How a nanobody loop reads the edge of a RelE/ParE-type toxin, one replacement at a time

The target is a type II toxin-antitoxin system toxin of the RelE/ParE family, from Brevundimonas. The chain shown may be one domain of a longer protein. Both sequences are numbered straight along the chain as shown.

Target: MAVLIVVAQTAAFTAQARAEGMTEAEITTAINIIAANPTGGVSLGGGLYKVRVPREGSGKSGGYRVVTLYVSDNAPVVLLAVLSKSNAANFTPRALAAMKDVAKTLKSGMRP

The site combines a strand near the start of the target, V3 to Q9, with helical residues between A25 and A36. The strand offers backbone hydrogen-bonding groups; beside it, I31, A35 and A36 give a mostly greasy surface, with N32 as a polar spot.

The binder is a nanobody.

Starting binder: QVQLVESGGGLVQAGGSLRLSCAASGNISKNPTMGWYRQTPGSQRELVATIEYKKKKKAGNTNYVDSVKGRFTISGDNAKNTVYLQMSSLKPEDTAVYYCNLNRESMFTGIKVFYWGQGTQVTVSS

Predicted structure:
Amino acid sequence: MAVLIVVAQTAAFTAQARAEGMTEAEITTAINIIAANPTGGVSLGGGLYKVRVPREGSGKSGGYRVVTLYVSDNAPVVLLAVLSKSNAANFTPRALAAMKDVAKTLKSGMRP
Amino acid sequence: QVQLVESGGGLVQAGGSLRLSCAASGNISKNPTMGWYRQTPGSQRELVATIEYKKKKKAGNTNYVDSVKGRFTISGDNAKNTVYLQMSSLKPEDTAVYYCNLNRESMFTGIKVFYWGQGTQVTVSS
């Protein structure tokens, strides 16, 4: 039996990807990176991870930061947010707290 | 449920060649994306190559990590849900466990499904 990983986008992530001008190819790249290594980003605590994703045309200095929720392989990996590197300072303590509140709610529905 | 059967790994000297195969079976949607990833101890799994079939094209759309371009060729038989990785000019740094991947869209927008094989060891000796 193959190992199954499901990746799910939130409406918030989709709206933010559109606002950042993230292409479908860049979204696909982000999803593939995350599915290959669900815990591979920088831990923000509470099952949240910040994952760097390349941005076309930005060279080595650019990119996106995607925030994910990973609880276990028995639940979807959830894409919660995305910002470009130029906007990464917008992961303020208030924004992080809000994402942790959302993650807490999602985790309560996911626990095996 | 989906099964992925990988084969073709082994020990080879630097400069040599290997061909990996992965056959997918079970409840598979039409035109999945398939590919190969690899992982060394202490590292994260990294993309090697993918092939995606589009509705109007008989040839798959391929993608490669820079470190294998010109040395590795991914190909497939979409009718059989099988993917191959021809590895040439192998280097010791290509030593890794190679994992077959199959991924597809679900019926629900925004949900994507990934299946991973058990992996096959490739060891390139100097």

Its long third loop (CDR3) lies along the target strand. The binder's G110, K112 and F114 pair backbone to backbone with the target's Q9, V7 and I5, and framework residue W116 does the same with V3. Framework residues V2, L4, Y37, Q44, R45 and Q118 add contacts around the edge. All structures and binding outcomes here are computed; none is a laboratory measurement.

The first design is G110->S/F114->R, both in CDR3. G110 pairs through its backbone with the target's Q9. F114 pairs with I5 and also packs its ring against I5, V7, I31, N32 and A35. Set against the reference, this variant is predicted to be far inferior, so the starting binder stays the reference. The model no longer places either new residue reliably. A likely reason is that R114 brings charge to a greasy pocket, though the pair doesn't separate the two effects.

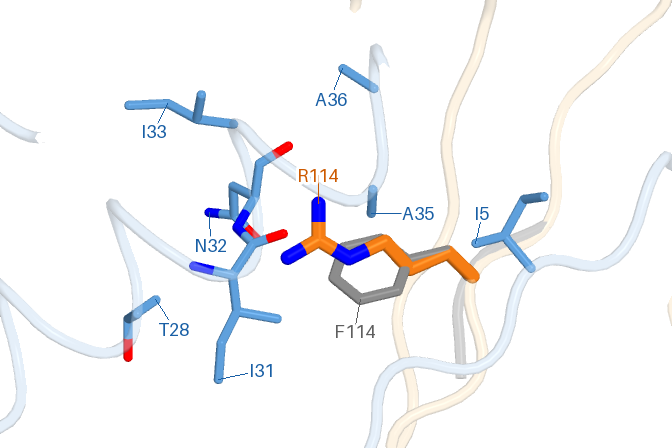
F114->R laid onto the earlier pose, with the old side chain gray, the new one orange and target residues including I5, I31, N32 and A35 blue. Each close-up shows one of several predicted models, with close polar atoms joined by dashes; the text follows the consensus of the predictions, so the two can differ.

Next comes K58->P/I111->T. K58, in CDR2, has no steady contact with the target, while I111 in CDR3 packs on A8. Introduced together, they give a predicted affinity that is essentially conserved, and the reference doesn't change. P58 still touches nothing steadily, and T111 makes only slight contact with V6, V7 and A8. Presumably neither original side chain contributes much here.

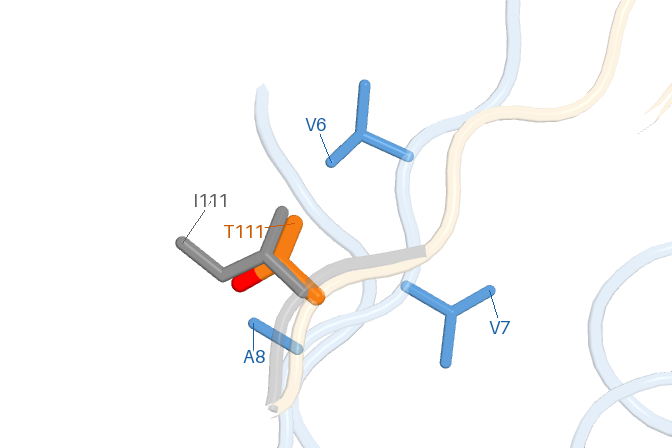
I111->T beside the target's V6, V7 and A8.

K112->I is a single replacement in the middle of the loop. K112 pairs through its backbone with V7 and rests its side chain on I31. Seemingly, the variant's affinity is much lower than the reference's, by prediction, and K112 is kept. The loop's placement becomes unreliable. Isoleucine is greasy enough for I31, so the loss may reflect the missing long, charged chain, but the contacts don't settle it.

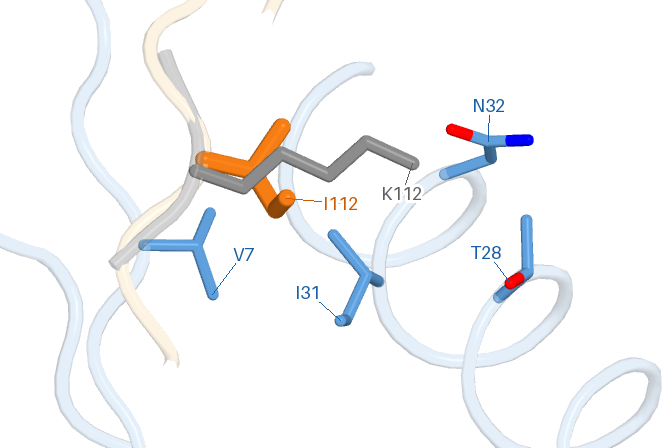
K112->I near the target's V7, T28, I31 and N32.

F114->Q tests the pocket position alone. The phenylalanine it removes pairs with I5 and packs among I5, V7, I31, N32 and A35. Against the reference, the variant's computed binding is far inferior, so F114 remains. No dependable position emerges for Q114. Glutamine is uncharged but polar, and probably pays for burying its amide among mostly greasy neighbors.

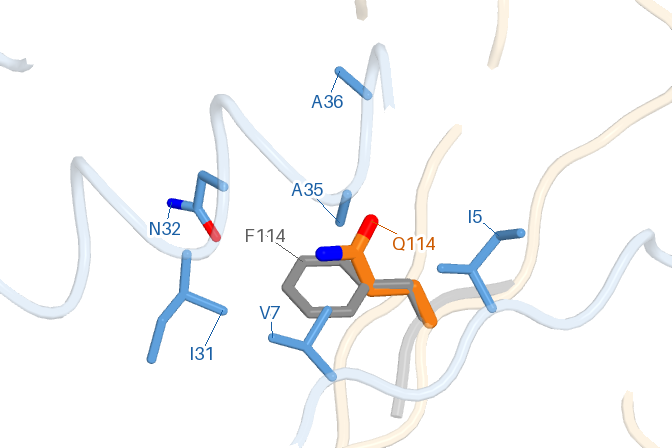
F114->Q laid onto the earlier pose, near the target's I5, V7, I31, N32, A35 and A36.

K112->E/Y115->F changes two loop residues. K112 has its V7 pairing and its contact with I31; Y115 packs on the target's A2 and L4. Predicted affinity is badly compromised, and the reference stands. Neither residue is placed with any certainty. Y115->F removes only a hydroxyl, whereas K112->E reverses a charge, so the second looks like the likelier culprit, but the pair can't prove it.

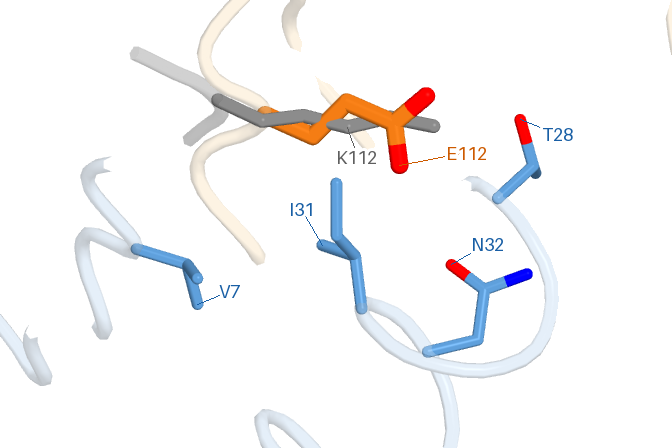
K112->E laid onto the earlier pose, near the target's V7, T28, I31 and N32.

V113->L enlarges a greasy side chain that makes only marginal contact with the target's L4 and I5. The variant's affinity appears higher than the reference's, by prediction, so L113 is carried forward in the new reference. The leucine now packs against L4 and V6. Its extra bulk plausibly covers more of the greasy strand surface.

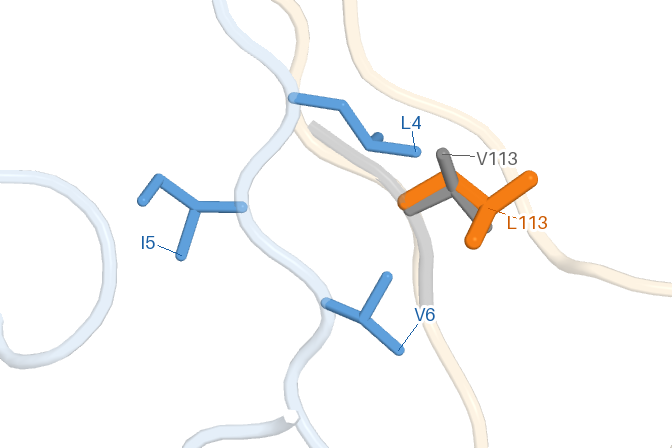
V113->L beside the target's L4, I5 and V6.

K58->P/K112->Y returns to two familiar positions. K58 still lacks a steady contact, and K112 keeps its backbone pairing with V7 and its packing on I31. This variant is predicted to be inferior to the reference, which stays in place. Y112 actually keeps both contacts and adds a hydrogen bond to Q9 and packing on it. The contacts therefore don't explain the loss.

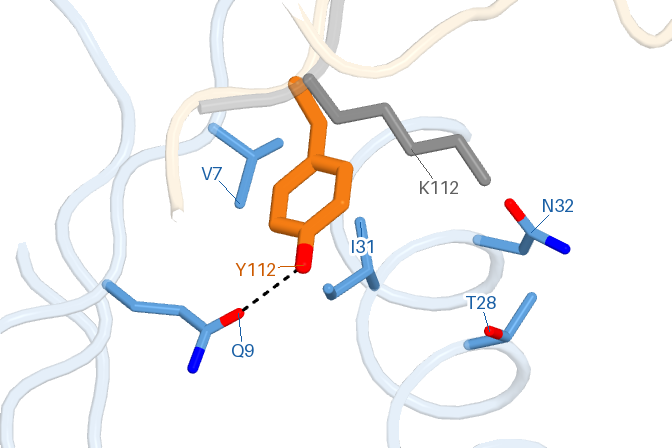
K112->Y near the target's V7, Q9, T28, I31 and N32.

G110->A/Y115->L trims one side chain and adds a small one. G110 pairs with Q9 through its backbone, and Y115 packs on A2 and L4. Together they leave the predicted affinity severely compromised, so both original residues stay. The model can't place either replacement well. Leucine is greasy but lacks an aromatic ring, which may matter at 115; the alanine can't be ruled out as the cause.

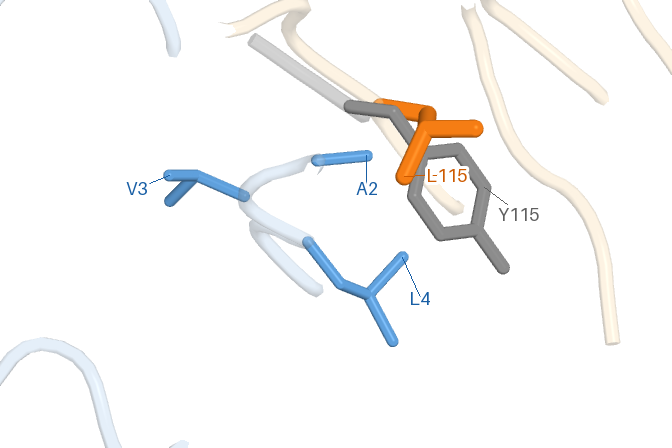
Y115->L near the target's A2, V3 and L4.

I111->S/Y115->R puts two polar residues in the loop. I111 lightly touches V6, V7 and A8 in the present reference, and Y115 packs on A2 and L4. Compared with the reference, affinity seems far lower in the prediction, and nothing is carried forward. The positions of both new residues are uncertain. Swapping an aromatic ring for a charge beside A2 and L4 is a plausible cost, though S111 could share the blame.

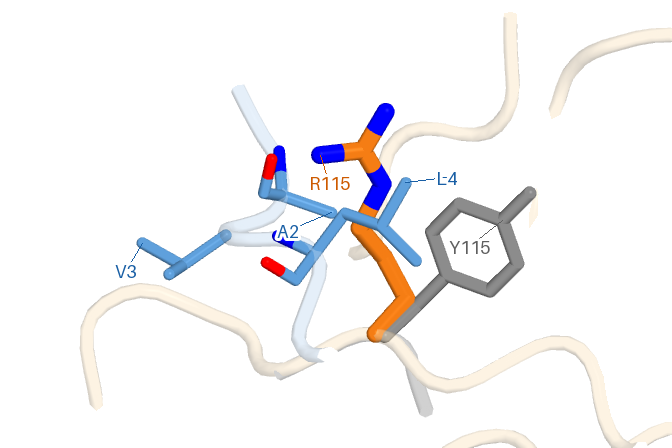
Y115->R laid onto the earlier pose, near the target's A2, V3 and L4.

F114->H keeps a ring at the pocket position but makes it smaller and more polar. F114 still pairs with I5 and packs against I5, V7, I31, N32 and A35. The variant is computed to be far inferior to the reference, and F114 survives again. H114 has no trustworthy placement. An aromatic ring alone evidently isn't enough in the model; polarity is the likely problem.

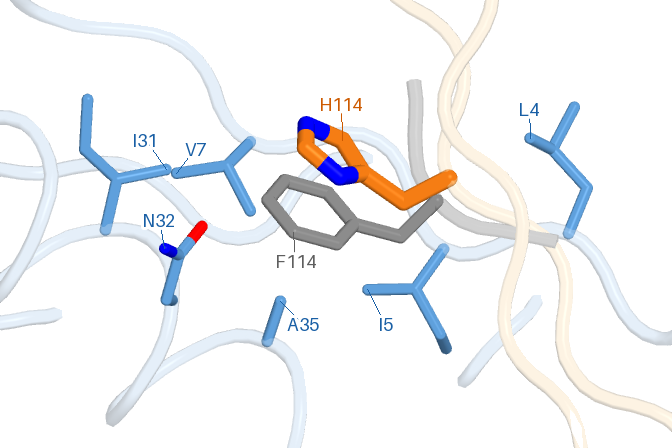
F114->H laid onto the earlier pose, near the target's L4, I5, V7, I31, N32 and A35.

G110->Q/Y115->W enlarges both side chains. G110 contributes its backbone pairing with Q9, and Y115 its packing on A2 and L4. Predicted affinity is compromised, though not drastically, and the reference is unchanged. Both sets of contacts persist, with Q110 still paired to Q9 and W115 still on A2 and L4. Nothing in those contacts accounts for the drop, and either replacement could be behind it.

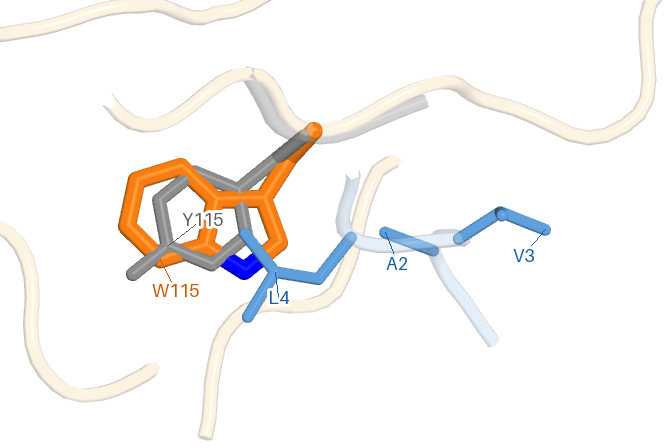
Y115->W near the target's A2, V3 and L4.

I111->R/F114->I alters the light contact with V6, V7 and A8 as well as the pocket residue, which pairs with I5 and packs against I5, V7, I31, N32 and A35. The double variant's predicted affinity is higher than the reference's, so R111 and I114 both enter the new reference. R111 packs on V6 and P76; I114 keeps the I5 pairing and packs on I31 and A35. Nearby, the binder's Y37 moves from A36 to N32, with a hydrogen bond, and Q44 shifts from N37 and G40 to I33. Isoleucine probably works because it stays greasy, while arginine is long enough to reach P76. How much each contributes is unknown.

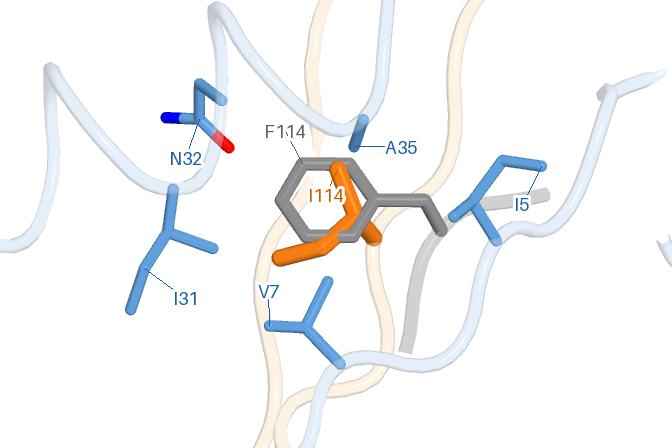
F114->I near the target's I5, V7, I31, N32 and A35.

K112->H/I114->H places two histidines in the loop. K112 now contributes just its backbone pairing with V7, while I114 pairs with I5 and packs on I31 and A35. The variant is predicted to be far inferior to the reference, which holds. Neither histidine can be placed confidently. Polarity at 114 is a reasonable suspect, but two replacements are in play.

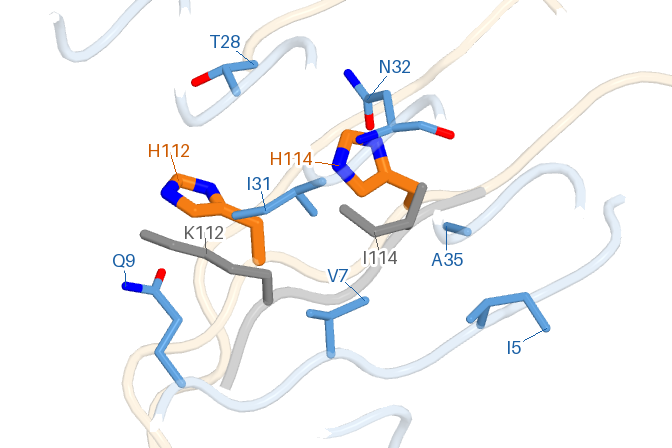
K112->H and I114->H laid onto the earlier pose, near target residues including I5, V7, Q9, I31 and A35.

N103->S/Y115->D touches both ends of the contact area. N103 hydrogen-bonds to the target's N32, and Y115 packs on A2 and L4. Introducing both leaves the modelled affinity heavily compromised, and neither is kept. Both new residues lose a reliable position. Aspartate puts a negative charge where a ring met greasy residues, and serine is shorter than asparagine; either could hurt.

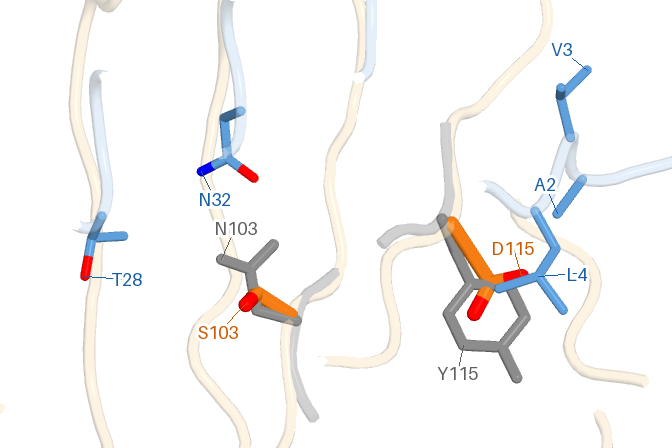
N103->S and Y115->D laid onto the earlier pose, near the target's A2, V3, L4, T28 and N32.

P32->F/N103->H pairs a CDR1 position without steady target contact with the N103 that hydrogen-bonds to N32. Seemingly, affinity falls far below the reference's in the prediction, and the reference stays. F32 still has no steady contact. H103 packs on T28 and I31 instead of bonding to N32. L113 gains L4 and I114 gains V7, but Q118 loses its bond to the backbone of M1. Losing the N32 bond may matter, though P32->F isn't excluded.

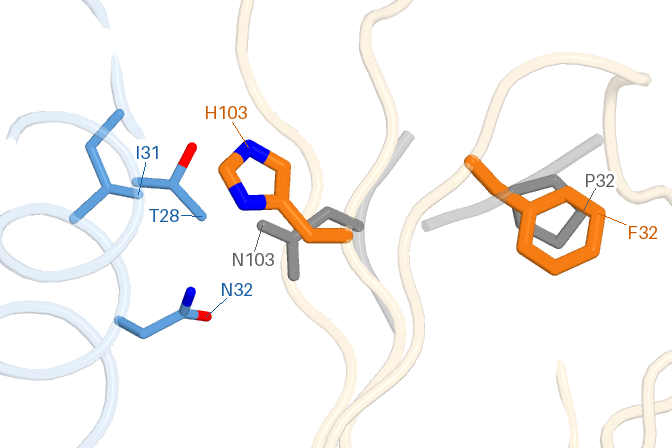
P32->F and N103->H near the target's T28, I31 and N32.

K112->H now stands alone, replacing the lysine whose backbone pairs with V7. Its predicted binding is far inferior to the reference's, so K112 stays. Yet H112 keeps the V7 pairing, hydrogen-bonds to Q9 and packs on I31. Elsewhere, G110 regains its pairing with Q9, Q44 returns to N37 and G40, and R111 loses V6. These mixed changes don't explain so large a drop.

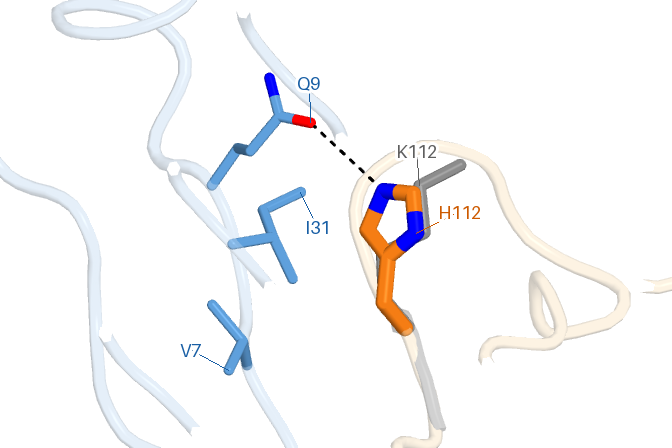
K112->H near the target's V7, Q9 and I31.

I114->H is likewise a single replacement, at the residue that pairs with I5 and packs on I31 and A35. Predicted affinity is strongly compromised, and I114 stays. The histidine has no dependable placement. As with F114->H, a polar ring seems poorly suited to this greasy pocket.

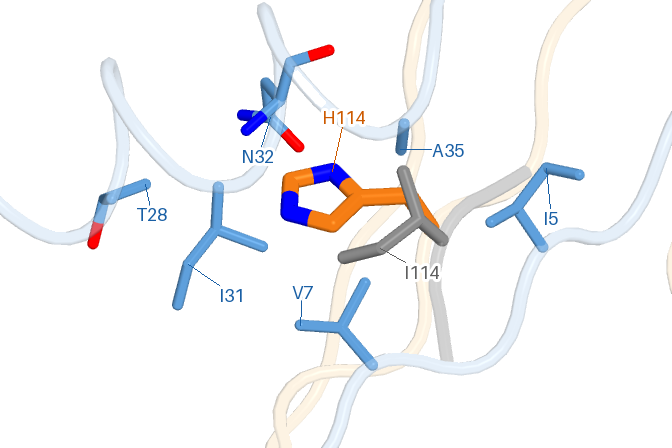
I114->H laid onto the earlier pose, near the target's I5, V7, T28, I31, N32 and A35.

The overall best is therefore the starting binder with I111->R, V113->L and F114->I, predicted to be far better than the start.

Final binder: QVQLVESGGGLVQAGGSLRLSCAASGNISKNPTMGWYRQTPGSQRELVATIEYKKKKKAGNTNYVDSVKGRFTISGDNAKNTVYLQMSSLKPEDTAVYYCNLNRESMFTGRKLIYWGQGTQVTVSS

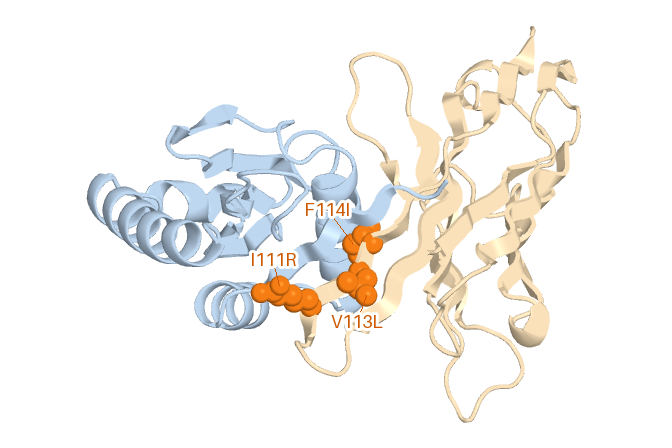
The whole final complex, with the target pale blue, the binder pale orange and the side chains that differ from the start as orange spheres.

What does this target want from a binder? The predictions favor a loop that pairs with the strand through its backbone, chiefly at 112 and 114, helped by W116. Position 114 needs a greasy side chain: phenylalanine and isoleucine both work, while glutamine and histidine fail alone and arginine fails in a pair. Position 113 favors leucine over valine. Position 111 is more forgiving, and arginine there does well alongside I114.

Keep lysine at 112. Isoleucine and histidine each fare far worse alone, and glutamate and tyrosine also lose in pairs, even though some of these keep the contacts. Tyrosine at 115 and asparagine at 103 look worth keeping, as does glycine at 110, but their replacements were only tried in pairs, so that advice is tentative. Above all, avoid polar or charged side chains in the pocket formed by I5, I31 and A35, and don't assume that more contacts mean better predicted binding.